Q: The target is an actinomycete CBS domain-containing protein, and the binder is a nanobody.

Target: MPLLSARRLARRATLVTPDTPLAEAVRRAHTDHAGALVVVDHDGAPRGLVSEKAVTQTPEHRRPWVTVGDLTRGLEPDLTLPADLRGEALIEALRRAPAPEYLLLEPDGRVYGVLTVSDVDRTFTGI

Starting binder: DVQLVESGGGLVQPGGSLRLSCAASESIVKDNTMAWYRQGPGEQRELVAVISLIGLTNYADSVKGRFTISRDNAKNMVYLLMSNLRPEDTAVYYCNRDNQEPWGQGTQVTVSS

Predicted complex (target, then binder):
């Protein structure tokens, strides 16, 4: 419990705008060695997560012509969490609004990364 | 039902390298985020590396720069290339689809002089 930290468990994200071509977004994420793709507006405010299943269902030759905005799951009120959540507070947040993944935000509202429930030890989330 | 078979572990000296392999009994790798976990003696299972459907990766800080996860969707395989191994890397290593049942038996990696 003392070592449970949203920042430590987070996957680093490449940030793209909704009009970014899908092929470019994926290429940038690989170049950045990122673990996730997040869509932000021009000011850096989070818009949503890119659906990787939708990416795989998009044929490679179509990807330069499709934008990440077309493949974005929108933000729900409980999709975001503060990146500095730790220990019991993190567990409580996950229990309050269960979701398979969350956007982690810095205090200024910028995206820190993506937390997936599967990456969190079941001992800490199942209780 | 899905079976996961890890292999490639063994005894290696500090600084050495190993390549772990994970074979799935069903064609599940292409449709799932895949990961390697490890569990040392008396420890909880911890995430080591993850690779998403589109090849995006993330690593535990303790292995970053030394380990590389990869996937071969056509062969339904996941790999972990481990280099510059240290005694603290000693553990049973498991592959898994996003921390879900079922788990394989794992493959033992022992780093000792």
């Amino acid at each position: 419990m003392p070592l449970l930290s949203a920042r430590r468990l987070a996957r680093r994200a490449t940030l793209v705008t909704p009009d970014t071509p899908l092929a470019e977004a994926v290429r940038r994420a690989h170049t950045d060695h990122a673990g996730a793709l997040v869509v932000v507006d021009h000011d850096g405010a989070p818009r949503g997560l890119v659906s990787e299943k939708a990416v795989t269902q998009t044929p490679e030759h179509r990807r330069p012509w499709v934008t990440v905005g077309d493949l974005t799951r929108g933000l729900e009120p409980d999709l975001t969490l503060p990146a500095d959540l730790r220990g019991e507070a993190l567990i409580e947040a996950l229990r309050r609004a269960p979701a398979p993944e969350y956007l982690l935000l810095e205090p200024d509202g910028r995206v820190y990364g993506v937390l997936t429930v599967s990456d969190v030890d079941r001992t800490f989330t199942g209780i | 039902d899905v079976q996961l078979v890890e292999s490639g572990g063994g005894l290696v000296q500090p600084g050495g390298s190993l390549r772990l392999s994970c074979a799935a009994s069903e064609s599940i790798v292409k449709d799932n985020t895949m990961a390697w976990y490890r569990q040392g003696p008396g420890e909880q299972r911890e995430l080591v590396a993850v690779i998403s459907l589109i090849g995006l990766t993330n690593y535990a800080d303790s292995v970053k720069g030394r380990f590389t996860i990869s996937r071969d969707n056509a062969k339904n395989m996941v790999y972990l290339l481990m280099s510059n191994l240290r005694p603290e890397d000693t553990a049973v290593y498991y592959c898994n689809r996003d921390n879900q049942e079922p788990w394989g038996q794992g493959t033992q990696v022992t780093v000792s002089s």

How does the starting design sit?

A: All structures and binding effects here are computed estimates, untested by experiment. Numbering runs sequentially along each chain, without an antibody scheme.

The binder leans mostly on CDR2. Its S52 and the backbones of L53 and I54 hydrogen-bond to target E52, and I54's backbone also bonds to target H30. Binder L53 rests against target E52 and T56, I54 against target E52 and V55, and L56 against target A29, H30, G35 and A36. Binder T57 pairs backbones with target A34, while V50 and N58 meet target R11. In CDR3, D98 hydrogen-bonds to target S118.

Q: How do the binder swaps L56P, T57I and N99G together affect the bound state?

A: They are predicted to destabilise it, and no reliable pose emerges. Proline could distort CDR2 where L56 and T57 meet the target, but the effects cannot be separated.

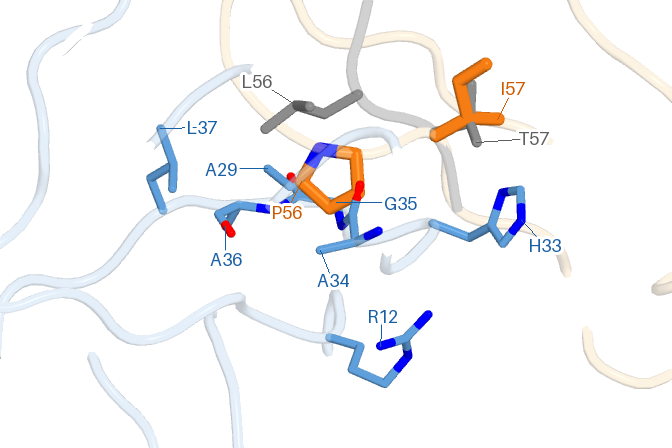
L56P and T57I on the earlier pose near target A29 and A34, with old side chains gray, new ones orange and target residues blue. Throughout, dashed lines are the polar contacts of just the one model drawn; the text follows the consensus of the predictions, so the two can differ.

Q: Is L56F alone favourable or unfavourable?

A: Unfavourable in the prediction, with the placement uncertain. Leucine lies against small target residues, A29, G35 and A36, where a rigid ring may fit poorly.

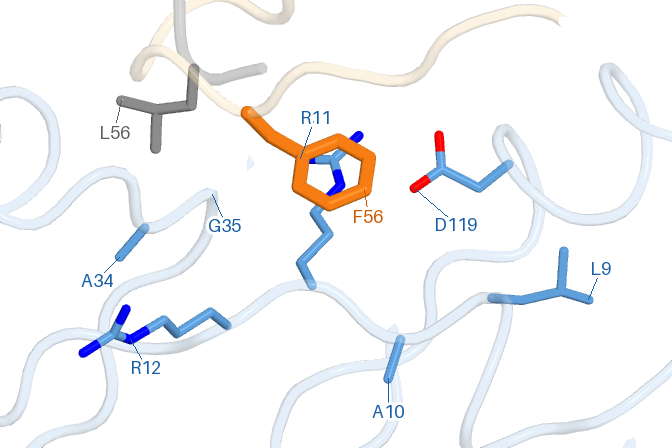
L56F with target R11, R12, A34 and G35.

Q: How does L53A alter the interaction?

A: The modelled interaction is diminished, without a dependable pose. Alanine can still offer a backbone hydrogen bond, but probably cannot cover target E52 and T56 as leucine does.

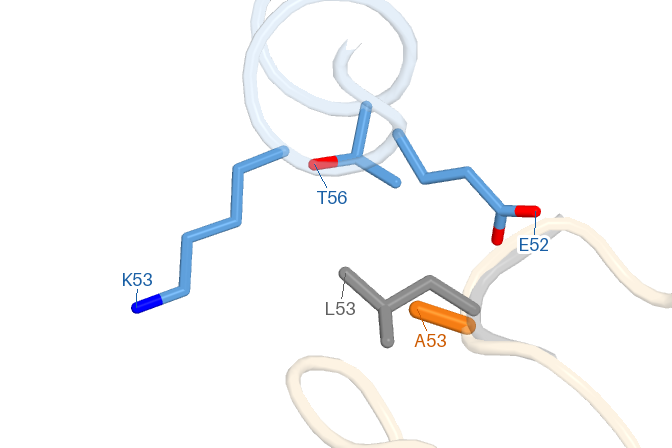
L53A on the earlier pose, with target E52, K53 and T56.

Q: What does I54H do to the bound state?

A: It is expected to destabilise it, leaving the pose unresolved. A polar ring presumably replaces isoleucine poorly against target V55 and the carbon chain of E52.

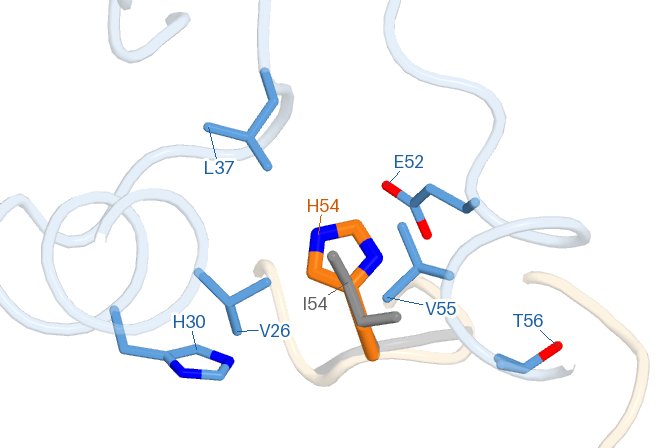
I54H on the earlier pose, with target H30, E52 and V55.

Q: Is G55D favourable or unfavourable?

A: Favourable, as computed, and this variant becomes the running best. Glycine and aspartate both only graze target H30, so the contacts do not explain the gain.

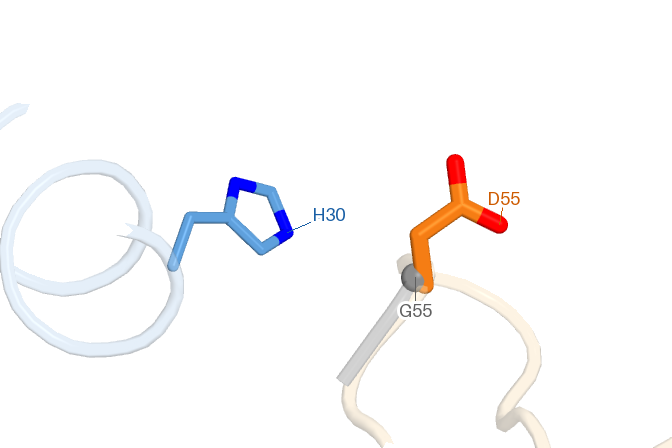
G55D beside target H30.

Q: How do A35L, L53F and D98Y alter the interaction?

A: The predicted interaction is greatly diminished, with no trustworthy pose. In the running best, binder D98 forms a salt bridge with target R122, which tyrosine cannot do. Added bulk at 53, or at 35 away from the target, could also contribute.

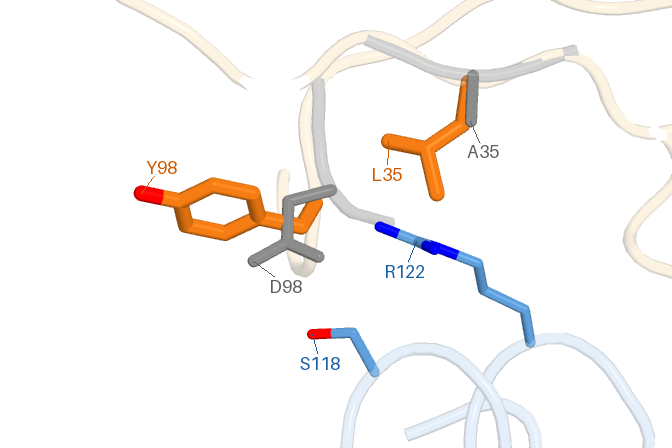
D98Y and A35L on the earlier pose, with target S118 and R122.

Q: How does L53M affect the bound state?

A: It looks essentially unaltered in the model, so leucine stays. Methionine keeps the backbone bond to target E52 and the packing on target E52 and K53, suggesting that a flexible, nonpolar chain of similar size serves as well.

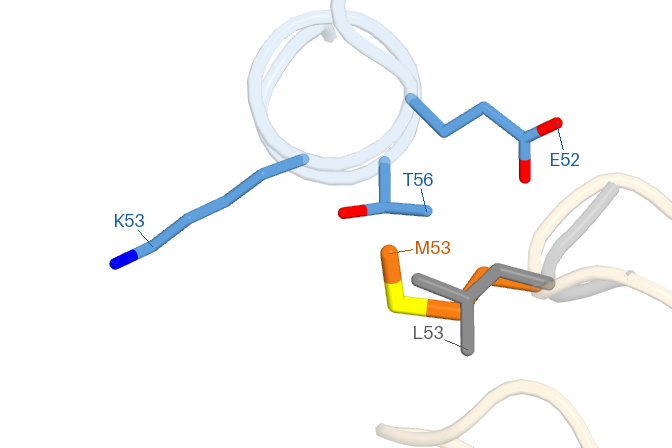
L53M with target E52, K53 and T56.

Q: Are L53Y, I54T and T57V favourable together?

A: They are predicted to be strongly unfavourable, and no clear pose forms. Both binder residues that pack on target E52 change, one growing and the other becoming smaller and more polar. No single swap can be blamed.

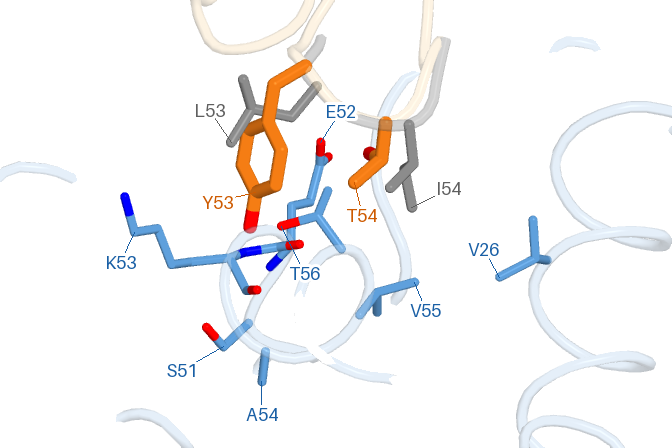
I54T and L53Y on the earlier pose, with target E52, K53 and V55.

Q: How do K30S and N58S alter the interaction?

A: The computed interaction is enhanced, and both join G55D in the running best. Binder position 30 has no lasting target contact either way, and serine at 58 meets target R11 as asparagine did. Binder L56 picks up packing on target H30, perhaps through a subtle settling of CDR2, though neither swap is isolated.

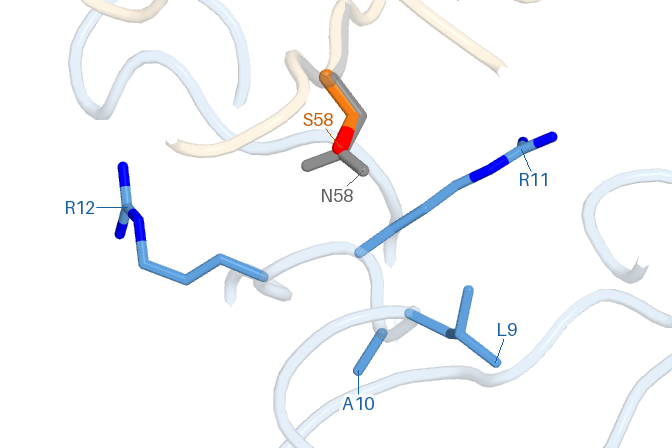
N58S with target A10, R11 and R12.

Q: What do I54T, L56V and T57D do to the bound state?

A: They are expected to destabilise it severely, with no credible pose. Two nonpolar side chains shrink, and a charge arrives where the binder pairs with target A34. Any of these could matter.

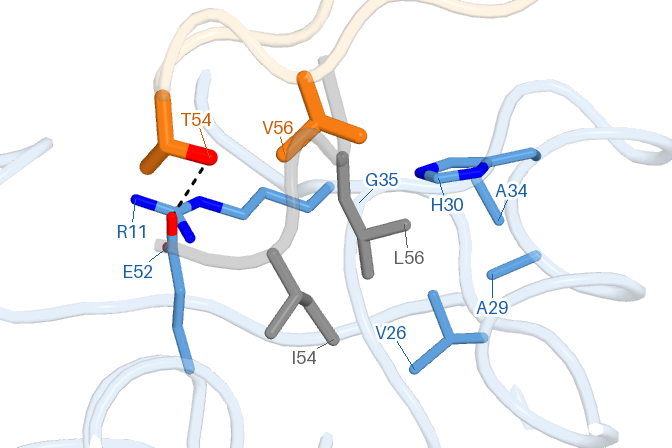
L56V and I54T with target A29, H30, G35 and E52.

Q: Is T57I by itself favourable or unfavourable?

A: Unfavourable, by prediction. The backbone hydrogen bond to target A34 disappears, and isoleucine only brushes target H33, A34 and G35. Binder L56 gains contact with target L37, apparently too little to compensate. A side-chain swap can thus cost a backbone bond.

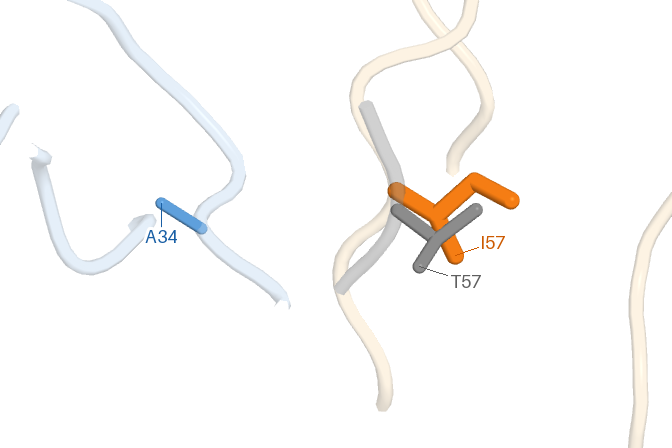
T57I beside target A34.

Q: How does L56I alter the interaction?

A: The modelled interaction is sharply diminished, and the pose becomes uncertain. Isoleucine is the same size as leucine but branches nearer the backbone, so shape seems to matter against target A29, H30, G35 and A36.

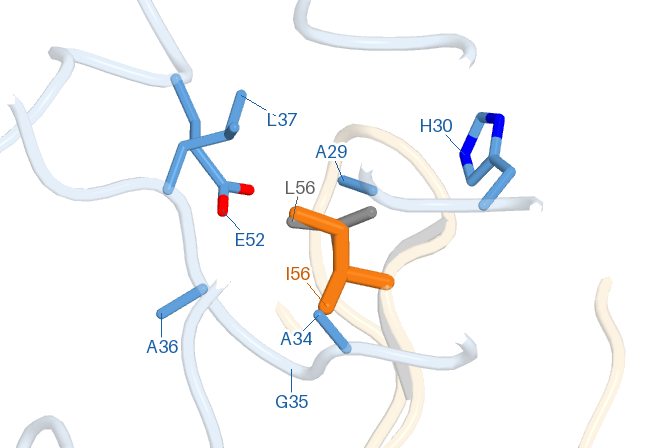
L56I on the earlier pose, with target A29, H30, G35 and A36.

Q: How do N32H, D98E and Q100K affect the bound state?

A: They leave it about the same in the prediction and are not kept. Binder E98 still lies against target S118 but lacks D98's backbone bond to target R122, and binder N99 loses its bond to the S118 backbone. Position 32 stays off the target, and 100 remains marginal.

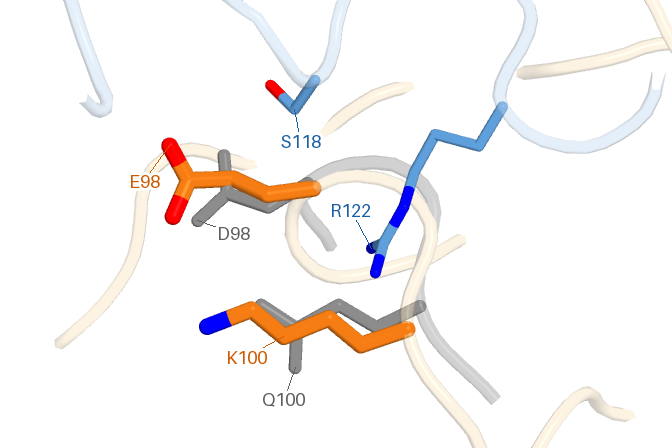
D98E and Q100K with target S118 and R122.

Q: Are D98E and Q100K favourable or unfavourable with E101D instead?

A: Favourable, as modelled, and all three enter the running best. Binder E98 now forms a salt bridge with target R11 and a hydrogen bond with S118, despite sitting near negatively charged target D119. K100 only skims target R122, and position 101 has no steady contact. Glutamate's longer reach may help, but the previous variant also had it, so the credit belongs to the combination.

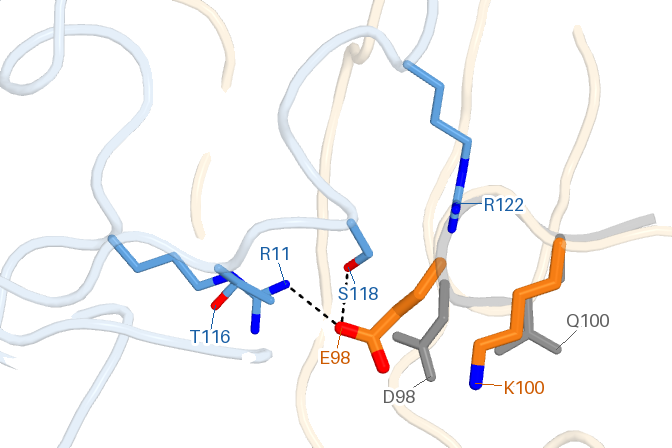
D98E and Q100K with target R11, S118 and R122.

Q: How do T33D, V50Q and L53W alter the interaction?

A: The predicted interaction is much diminished, with no settled pose. Binder T33 and V50 have only light contact near target R11. Tryptophan may crowd target E52 and K53, but its effect is not isolated.

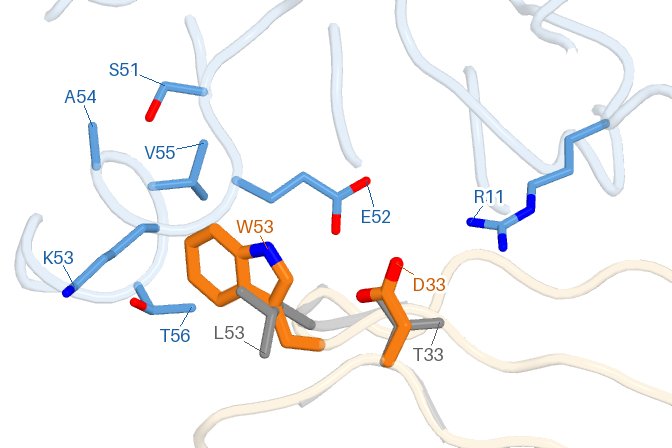
L53W and T33D on the earlier pose, with target R11, E52 and K53.

Q: What do T33A, S58N and D101P do to the bound state?

A: They are computed to destabilise it greatly. The binder shifts, and its T57 loses the backbone bond to target A34. The restored N58 packs on target R11, while position 33 loses its light touch there. Proline might reshape CDR3, though the cause is unclear.

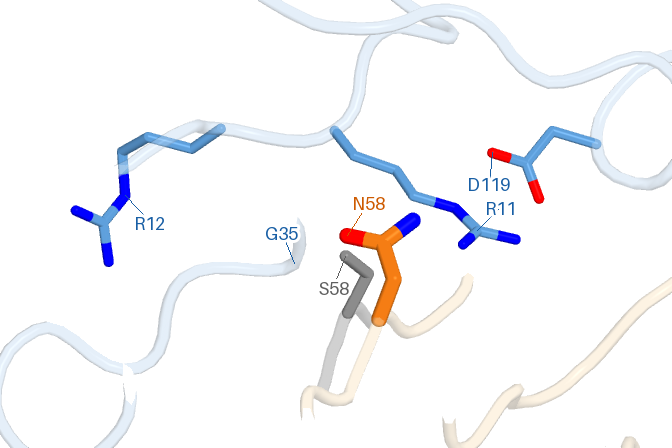
S58N with target R11, R12, G35 and D119.

Q: Is T57I favourable or unfavourable on the current running best?

A: It is again predicted to be unfavourable. The bond to target A34 goes, as does binder E98's bond to target S118, although binder V50 gains packing on target R11. The repeat suggests that threonine helps hold this backbone in place.

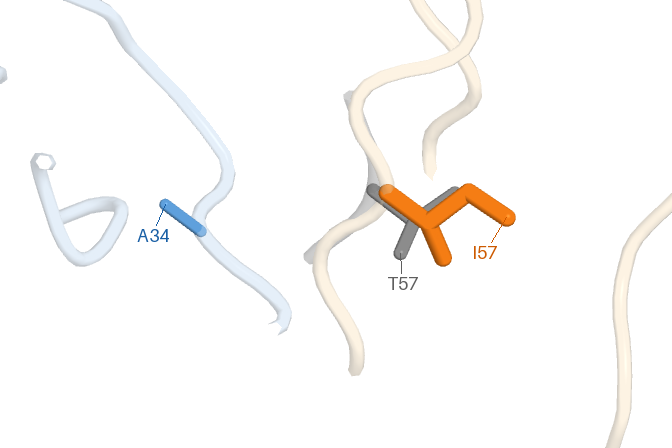
T57I next to target A34.

Q: How do S52H, L53H and L56M alter the interaction?

A: The expected interaction is heavily diminished, without a convincing pose. Binder S52 gives up the hydroxyl suited to bonding with target E52, and both packing leucines are replaced, so the causes cannot be untangled.

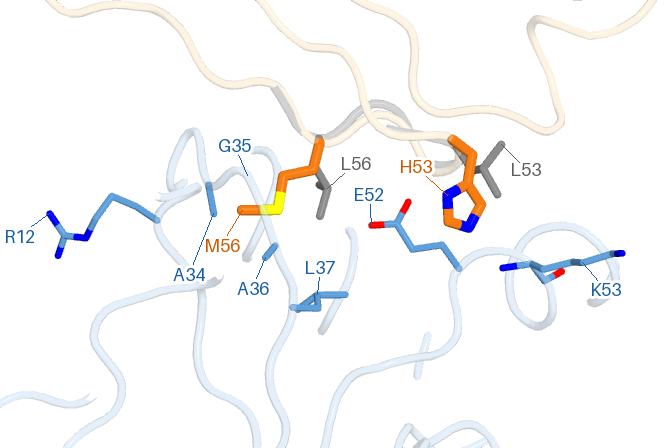
L56M and L53H on the earlier pose, with target G35, A36, E52 and K53.

Q: Which design is best overall?

A: The one carrying K30S, G55D, N58S, D98E, Q100K and E101D. Its predicted binding is far better than the starting design's, with moderate confidence in the interface.

Final binder: DVQLVESGGGLVQPGGSLRLSCAASESIVSDNTMAWYRQGPGEQRELVAVISLIDLTSYADSVKGRFTISRDNAKNMVYLLMSNLRPEDTAVYYCNRENKDPWGQGTQVTVSS

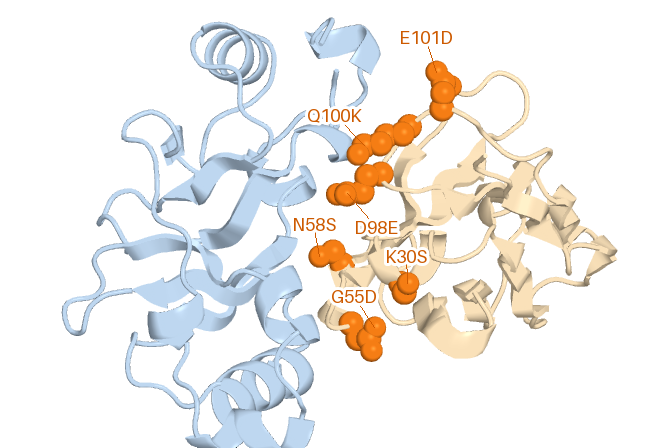
The whole final complex, with the target pale blue, the binder pale orange and side chains changed from the start as orange spheres.

Q: What does this target want from a binder?

A: The predictions favour preserving the CDR2 core: serine at 52 to bond with target E52, leucine or methionine at 53, isoleucine at 54 against target V55, leucine specifically at 56, and threonine at 57, whose backbone pairs with target A34.

Around that core, they favour aspartate at 55 and, within combinations, serine at 58 and glutamate at 98 reaching target R11 and S118. In the final model, binder N99 also meets target S118 and R122, while framework L47 rests on target D119 and framework D61 forms a salt bridge with target R8.

They argue against alanine at 53, histidine at 54, phenylalanine or isoleucine at 56, and isoleucine at 57. Rings at 53 also look risky, though they appear only alongside other swaps.